The target is a DUF4352 domain-containing protein from Mycobacteriaceae.

Target sequence: MSERSSISSVISAARMATTGDPVDDGSLRFVVTSVGKANMQSDPQPAGVYFIADVNVTNMGKEPRSFDVQNQKLINAAGRKYAAMSADVVAAKLETKTVVVKPGEVIEVAMRFDVPREPKVTEIELHESPTSAGAKVRL

Starting binder sequence: MNAFEVLQKELSELFQALKEGTLSLDALEERYRSIYRRFEKEYKAFKASGALNPSIALRTSELRFNLRHFVRRLQRKREEERAAQ

Predicted starting complex, target first:
């Protein structure tokens, strides 16, 4: 137990979460299932390139929580952050900027971003609130 | 070509038909509804499989956004036609 605790602590300190790893920010747990460039049949065209991030959001708490796309950021290699424009909430068949996640609920969201082609997108940062610390996932 | 790629191709052809005016707005909507029903069926099958497949997840999300964009474009076109009368 103590040896496992020491090894786990060192590994935890050295390893950043990646896609498929659950990460927590406050009472929300996030699993990023994919992030990639998307070819959107939109009018107008993006200023940069469209990306879609697929994320499962779980409310681990006992109170309803509002998930707001404006708090979710893609981060490029230069450290610049870009907020999501909207989310498609799959089960609700709804594109929105906010969605309430009930206690114990898991929702699937697809978030759309407009980001410059360069530098390369390297991380996504997921937030329970505008002021929360956030949870980073390496892409 | 997987089912989502087939549906995306059909939807792209429908976008082109809307642009060129080669089909009535009612015919376009009927074809959209067919694509949407088939998408929902394939998506339910994908979810039921339990497979983790990031490429398929991305393609389904992309297609869902494009389906929504098509409906918005169709509605805009209907409003433009009403305004012209």
């Amino acid at each position: 137990m103590s040896e496992r605790s020491s090894i786990s602590s060192v590994i935890s300190a050295a390893r950043m979460a990646t896609t498929g790893d659950p990460v927590d920010d406050g009472s929300l747990r996030f699993v990023v299932t994919s992030v990639g460039k998307a070819n959107m049949q939109s009018d107008p065209q993006p200023a940069g390139v469209y990306f879609i991030a697929d994320v499962n959001v779980t409310n681990m708490g006992k109170e309803p929580r509002s998930f707001d796309v404006q708090n979710q950021k893609l981060i490029n290699a230069a450290g610049r952050k870009y907020a999501a424009m909207s989310a498609d909430v799959v089960a609700a068949k709804l594109e929105t900027k906010t969605v309430v996640v009930k206690p114990g609920e898991v929702i699937e969201v697809a978030m759309r971003f407009d980001v410059p082609r360069e530098p390369k997108v390297t991380e996504i940062e997921l937030h329970e609130s505008p002021t929360s610390a956030g949870a980073k996932v390496r892409l | 070509m997987n089912a989502f790629e087939v549906l995306q191709k059909e939807l792209s052809e429908l976008f082109q038909a809307l642009k060129e005016g080669t089909l009535s707005l009612d015919a376009l909507e009927e074809r959209y509804r067919s694509i949407y029903r088939r998408f929902e069926k394939e998506y339910k099958a994908f979810k039921a499989s339990g497979a983790l497949n990031p490429s398929i997840a991305l393609r389904t999300s992309e297609l869902r956004f494009n389906l929504r964009h098509f409906v918005r474009r169709l509605q805009r076109k209907r409003e433009e036609e009403r305004a012209a009368q």

Every structure and binding outcome described here comes from computation rather than experiment.

## Design 1: S61L/E62L

Both mutations lie in the binder's third helix. S61 touches target I52 and hydrogen-bonds to target D54, while E62 lies against target A38 and N39, bonding to the N39 backbone. Predicted affinity for the S61L/E62L variant goes down sharply, and no reliable bound structure emerges. Leucine side chains cannot form hydrogen bonds, which may explain the loss.

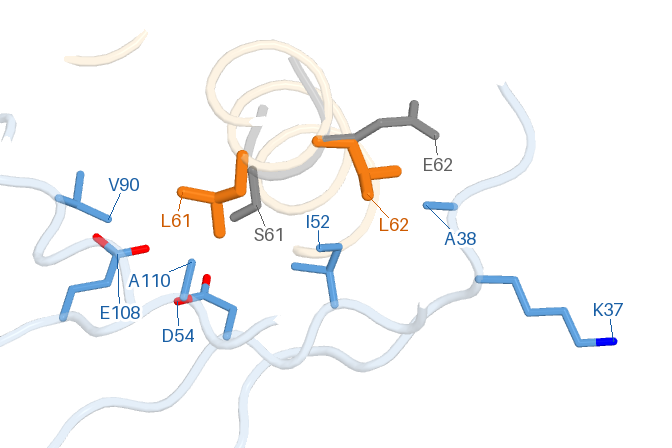
S61L and E62L near target A38, I52 and D54, with old side chains in gray, new ones in orange and target residues in blue. The close-ups each come from a single predicted structure, whose polar contacts are dashed; the discussion ignores those that don't recur across predictions.

## Design 2: F15A/E62K

F15, in helix 1, rests on target Q41, and E62 bonds to the target's N39 backbone. With F15A/E62K, the modelled interaction is strongly disfavoured. A15 hardly reaches Q41. K62 keeps the backbone bond but loses its packing, and binder R59 and N66 lose their bonds to the target backbone. Either the smaller side chain or the reversed charge could be responsible.

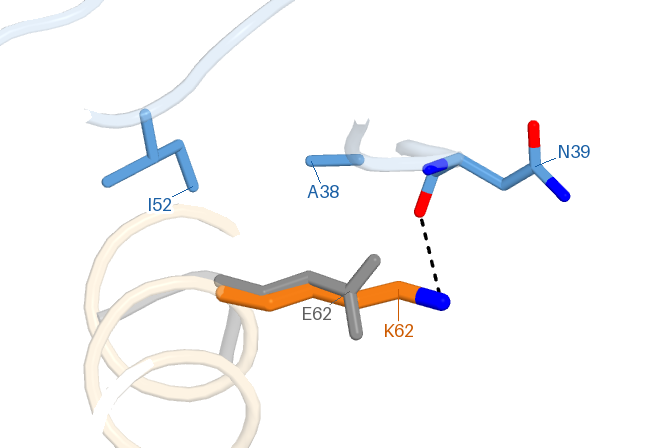
E62K beside target A38, N39 and I52.

## Design 3: L58F/H69D

In helix 3, L58 covers target G36 and I52, and H69 touches target S42. Variant L58F/H69D is predicted to enhance affinity and becomes the best design so far. F58 extends to target S34, while D69 hydrogen-bonds to S42 and forms a salt bridge with target R112. A broad ring plausibly suits the flat surface over a glycine, and a carboxylate complements arginine, though their contributions cannot be separated.

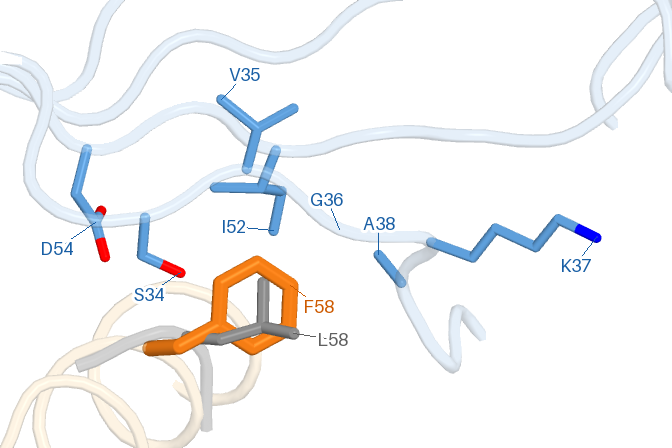
L58F beside target S34, G36 and I52.

## Design 4: A57F/E62Q

A57, in helix 3, only grazes target D54, while E62 now contacts target A38, N39 and I52. Through A57F/E62Q, the binder's predicted affinity falls far below that of the best design so far. F57 gains no real contact, Q62 keeps glutamate's partners, and binder N66 loses its bond to N39. These modest shifts do not explain so large a drop.

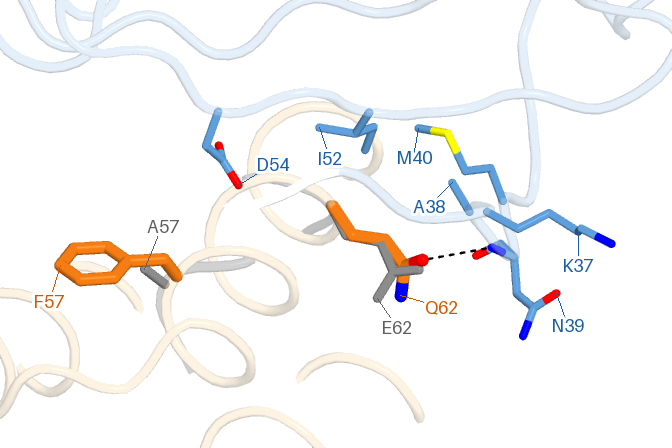
A57F and E62Q near target A38, N39, I52 and D54.

## Design 5: F58V/R73K

F58 spans target S34, G36 and I52, and R73, further along helix 3, forms a salt bridge with target D43. Predicted affinity for this variant drops steeply. V58 reaches only G36, K73 scarcely meets D43, and binder D69 loses its bridge to target R112. Both replacements are shorter and probably fall short of their partners.

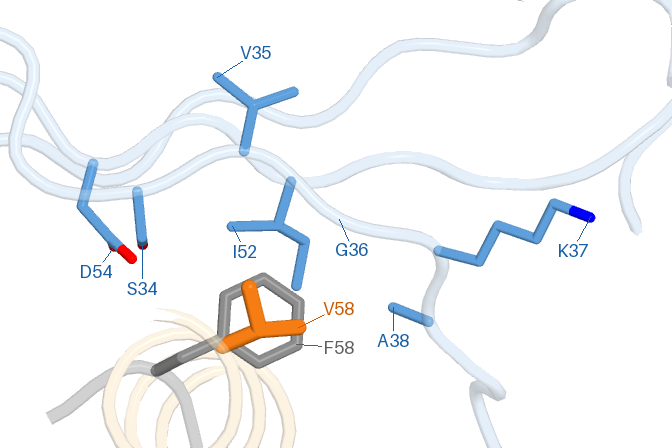
F58V beside target S34, G36 and I52.

## Design 6: F65N/R73Y

F65, midway along helix 3, sits among target M40, I52, D88, E95, A110 and R112, while R73 pairs with target D43. Under F65N/R73Y, binding is predicted to be heavily disfavoured, and the complex cannot be modelled with confidence. Small, polar asparagine probably leaves the partly hydrophobic pocket unfilled, and tyrosine cannot maintain a salt bridge.

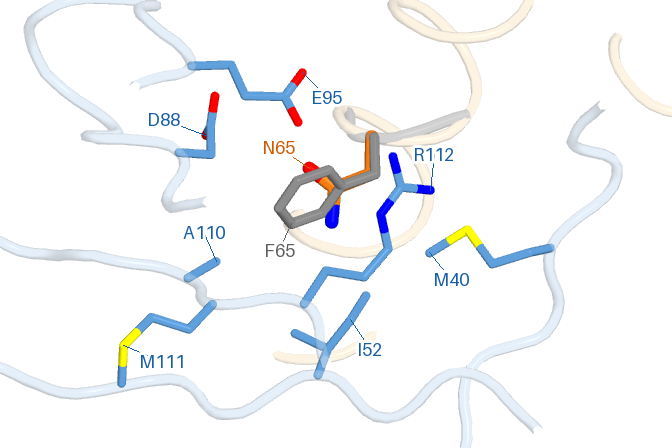
F65N laid onto the earlier design's pose, among target M40, I52, A110 and R112.

## Design 7: F58T/E62T

F58 and E62, a helical turn apart, together cover target S34, G36, A38, N39 and I52. Variant F58T/E62T is predicted to lower affinity greatly. T58 retains only G36, T62 merely brushes the target, and the bridge from binder D69 to target R112 disappears. Two short side chains probably leave this patch underpacked.

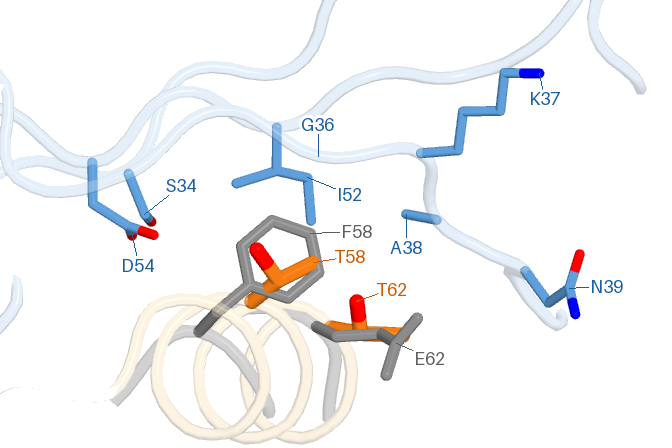
F58T and E62T near target G36, A38, N39 and I52.

## Design 8: F15Q/F65R

F15 leans on target Q41, and F65 fills the pocket lined by target M40, I52 and A110. With these two mutations, the binder's computed affinity falls sharply, leaving no dependable binding pose. Arginine would bring a positive charge among nonpolar groups and close to target R112, a likely penalty, although F15Q may also contribute.

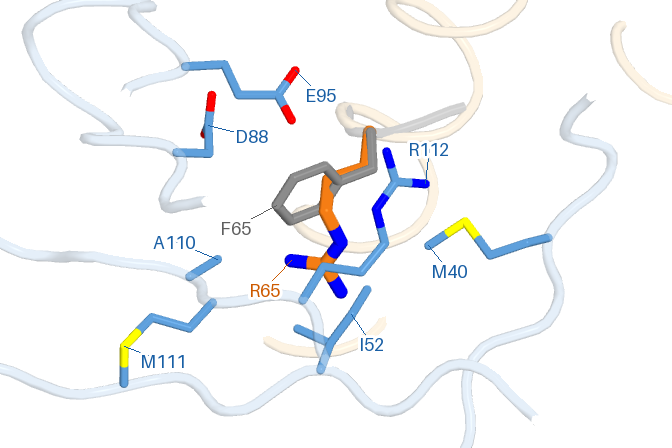
F65R laid onto the earlier design's pose, among target M40, I52, A110 and R112.

## Design 9: F15M/E40Q

F15 contacts target Q41, while binder E40, in helix 2, forms a salt bridge with target K93. Predicted affinity for the F15M/E40Q variant goes down. M15 still packs against Q41, but Q40 has no lasting contact with the target. The lost charge pair is the more visible explanation, though methionine may also be a poorer substitute for the ring.

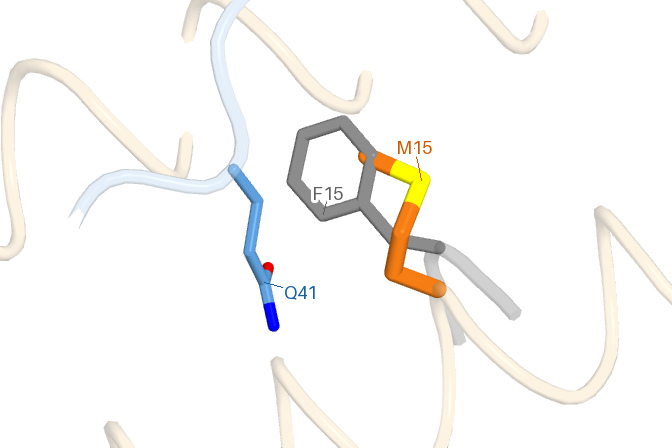
F15M beside target Q41.

## Design 10: Y36E/E62L

Binder Y36, in helix 2, skims target K93, and E62 bonds to the target's N39 backbone. Under Y36E/E62L, the modelled interaction is disfavoured. E36 finds no stable partner. L62 packs against target A38, M40 and I52, but neither it nor binder N66 bonds to N39, and binder F65 loses touch with M40. Leucine may disturb its neighbours, although Y36E could share the cost.

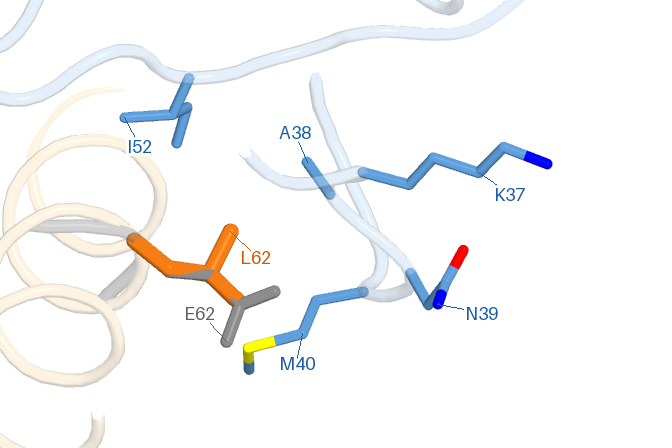
E62L beside target A38, N39, M40 and I52.

## Design 11: E62V/R68H

E62 contacts target A38, N39 and I52. R68, also in helix 3, forms a salt bridge with target D88, bonds to the K93 backbone and lies against L94 and E95. Variant E62V/R68H is predicted to roughly preserve affinity, and is not carried forward. V62 touches target A38 and M40 without bonding to N39, while H68 hydrogen-bonds to D88 and keeps the L94 and E95 packing. Both changes may be tolerated, or one may offset the other.

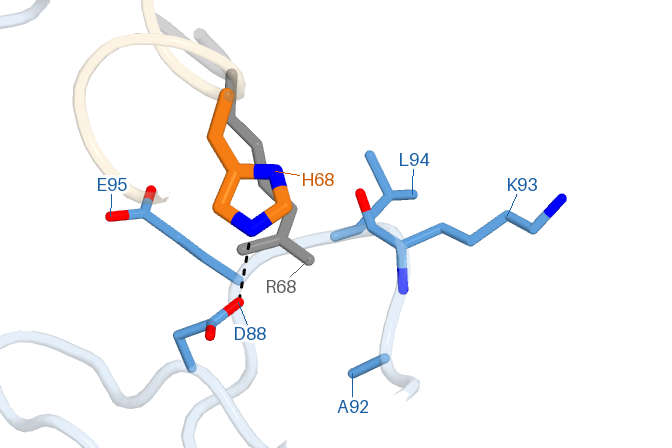
R68H beside target D88, K93, L94 and E95.

## Design 12: N66D/R68H

N66, in helix 3, touches target M40 and bonds to the backbone of N39 and Q41, while R68 pairs with target D88. Through N66D/R68H, the binder's predicted affinity rises, making this the best design so far. D66 keeps the Q41 bond and packs on both M40 and Q41. H68 again bonds to D88, and binder F65 gains contact with target A87. The previous design shares R68H, so the advantage over it probably comes from D66, from retaining E62, or both.

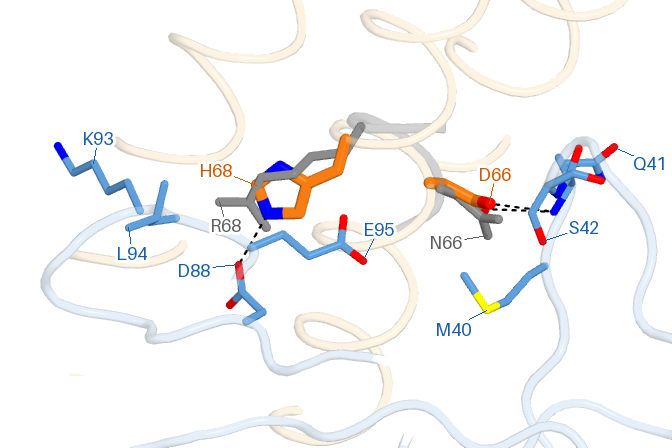
N66D and R68H near target M40, Q41, D88 and E95.

## Design 13: S61G/E62I

S61 hydrogen-bonds to target D54, and E62 to the target's N39 backbone. Predicted affinity for the S61G/E62I variant goes down markedly, with no trustworthy model of the complex. Neither replacement offers a polar side chain, and glycine may also weaken the helix.

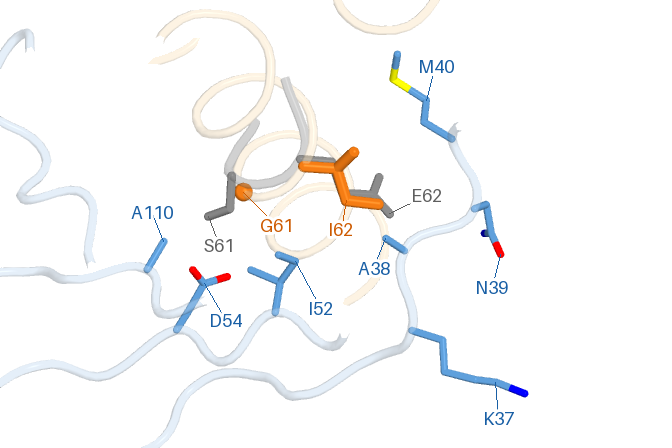
S61G and E62I near target A38, N39, I52 and D54.

## Design 14: R59H/F65W

R59, in helix 3, now has no persistent target contact, whereas F65 is surrounded by target residues including M40, I52, A110 and M111. With R59H/F65W, binding is expected to be strongly disfavoured. H59 remains unengaged. W65 keeps most of the pocket contacts, reaches target S86 and bonds to the A110 backbone, but loses M111. The contacts do not account for the size of the decline, though the larger ring may fit awkwardly.

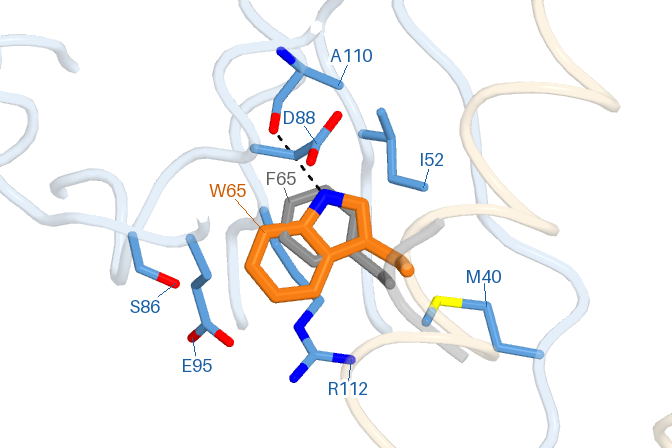
F65W among target M40, I52, S86, A110 and R112.

## Design 15: K47Y/F65P

K47, in helix 2, forms a salt bridge with target E108, and F65 occupies the pocket beside target I52. Variant K47Y/F65P is predicted to be severely affinity-lowering, and its placement on the target is uncertain. Proline probably distorts helix 3 as well as vacating the pocket, while tyrosine removes the charge that pairs with E108.

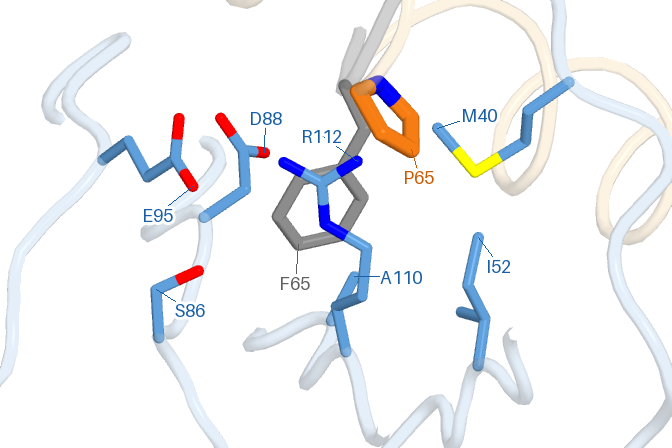
F65P laid onto the earlier design's pose, among target M40, I52, A110 and R112.

## Design 16: F58E/R64Y

F58 lies over target G36 and I52, and R64, also in helix 3, forms a salt bridge with target D88. Through F58E/R64Y, the binder's modelled affinity falls steeply, and no convincing complex is obtained. Glutamate probably suits the nonpolar patch poorly, especially near target D54, and tyrosine cannot balance the charge of D88.

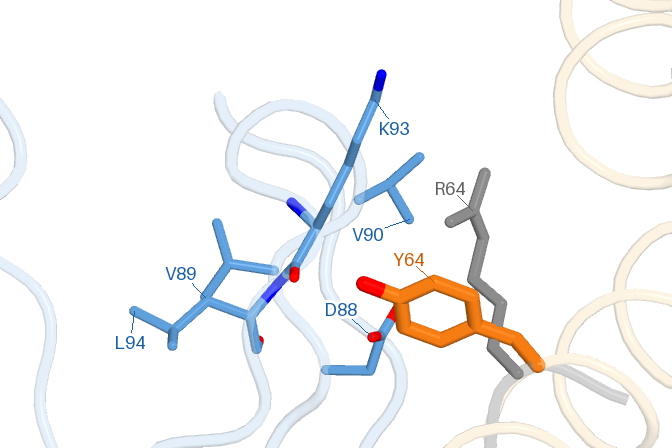
R64Y laid onto the earlier design's pose, near target D88, V90 and K93.

## Design 17: E62R/D66N

E62 and D66 bond to the target backbone at N39 and Q41, respectively. Predicted affinity for the E62R/D66N variant goes down. R62 packs on target A38, M40 and I52 without the N39 bond. The restored N66 keeps its Q41 bond but packs only on M40, and binder S12 loses its own bond to Q41. This stretch of target may prefer acidic partners, though the mutations cannot be judged separately.

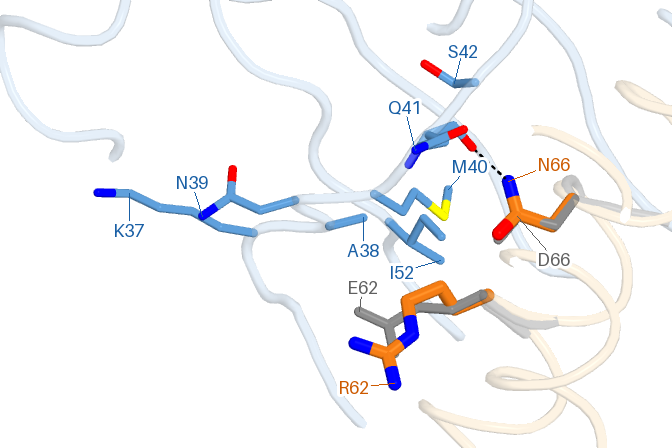
E62R and D66N near target A38, N39, M40 and Q41.

## Design 18: S61G/E62L

S61 bonds to target D54, while E62 rests on target A38 and I52 and bonds to N39. Under S61G/E62L, the interaction is predicted to be greatly disfavoured, with no credible bound arrangement. E62L still allows a modelled complex in design 10, whereas every design replacing S61 lacks one. This suggests that the serine matters, although it is never changed alone.

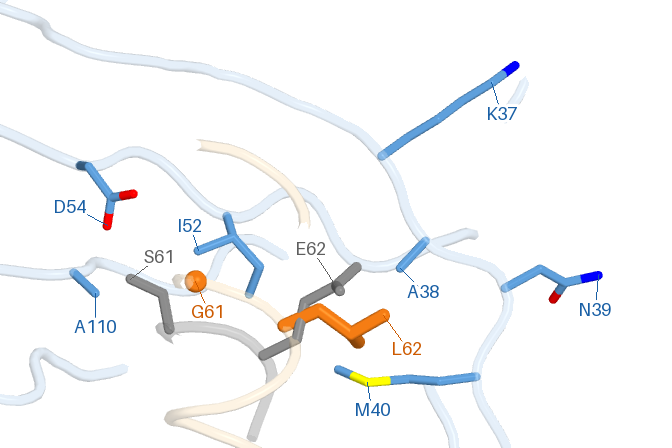
S61G and E62L near target A38, N39, I52 and D54.

## What the target wants

The best overall is design 12, carrying L58F/N66D/R68H/H69D. It has a confidently modelled interface and is predicted to bind far better than the starting binder.

Final binder sequence: MNAFEVLQKELSELFQALKEGTLSLDALEERYRSIYRRFEKEYKAFKASGALNPSIAFRTSELRFDLHDFVRRLQRKREEERAAQ

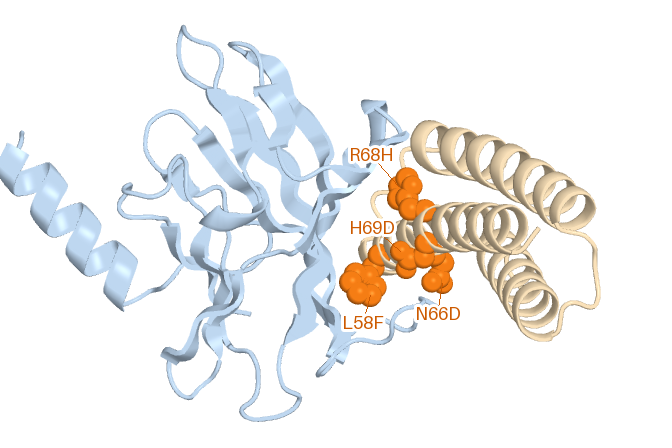
The whole final complex, with the target in pale blue, the binder in pale orange and side chains that differ from the start as orange spheres.

Since all mutations come in pairs, preferences at single positions remain inferences. The predictions favour an interface carried by helix 3, with phenylalanine at binder position 65 in the target's M40, I52 and A110 pocket, and another at 58 over target G36 and I52. Around these rings, they favour polar partners: S61 for target D54, E62 and D66 for the target backbone at N39 and Q41, H68 for target D88, and D69 for target R112. Valine at 62 appears tolerable alongside H68.

The favoured design also retains F15 against target Q41, and salt bridges from binder E40, K47, R64 and R73 to target K93, E108, D88 and D43, respectively. The predictions argue against small or acidic residues at 58, positive charge at 62, losing S61 and E62 together, and replacing F65, even with a larger aromatic ring.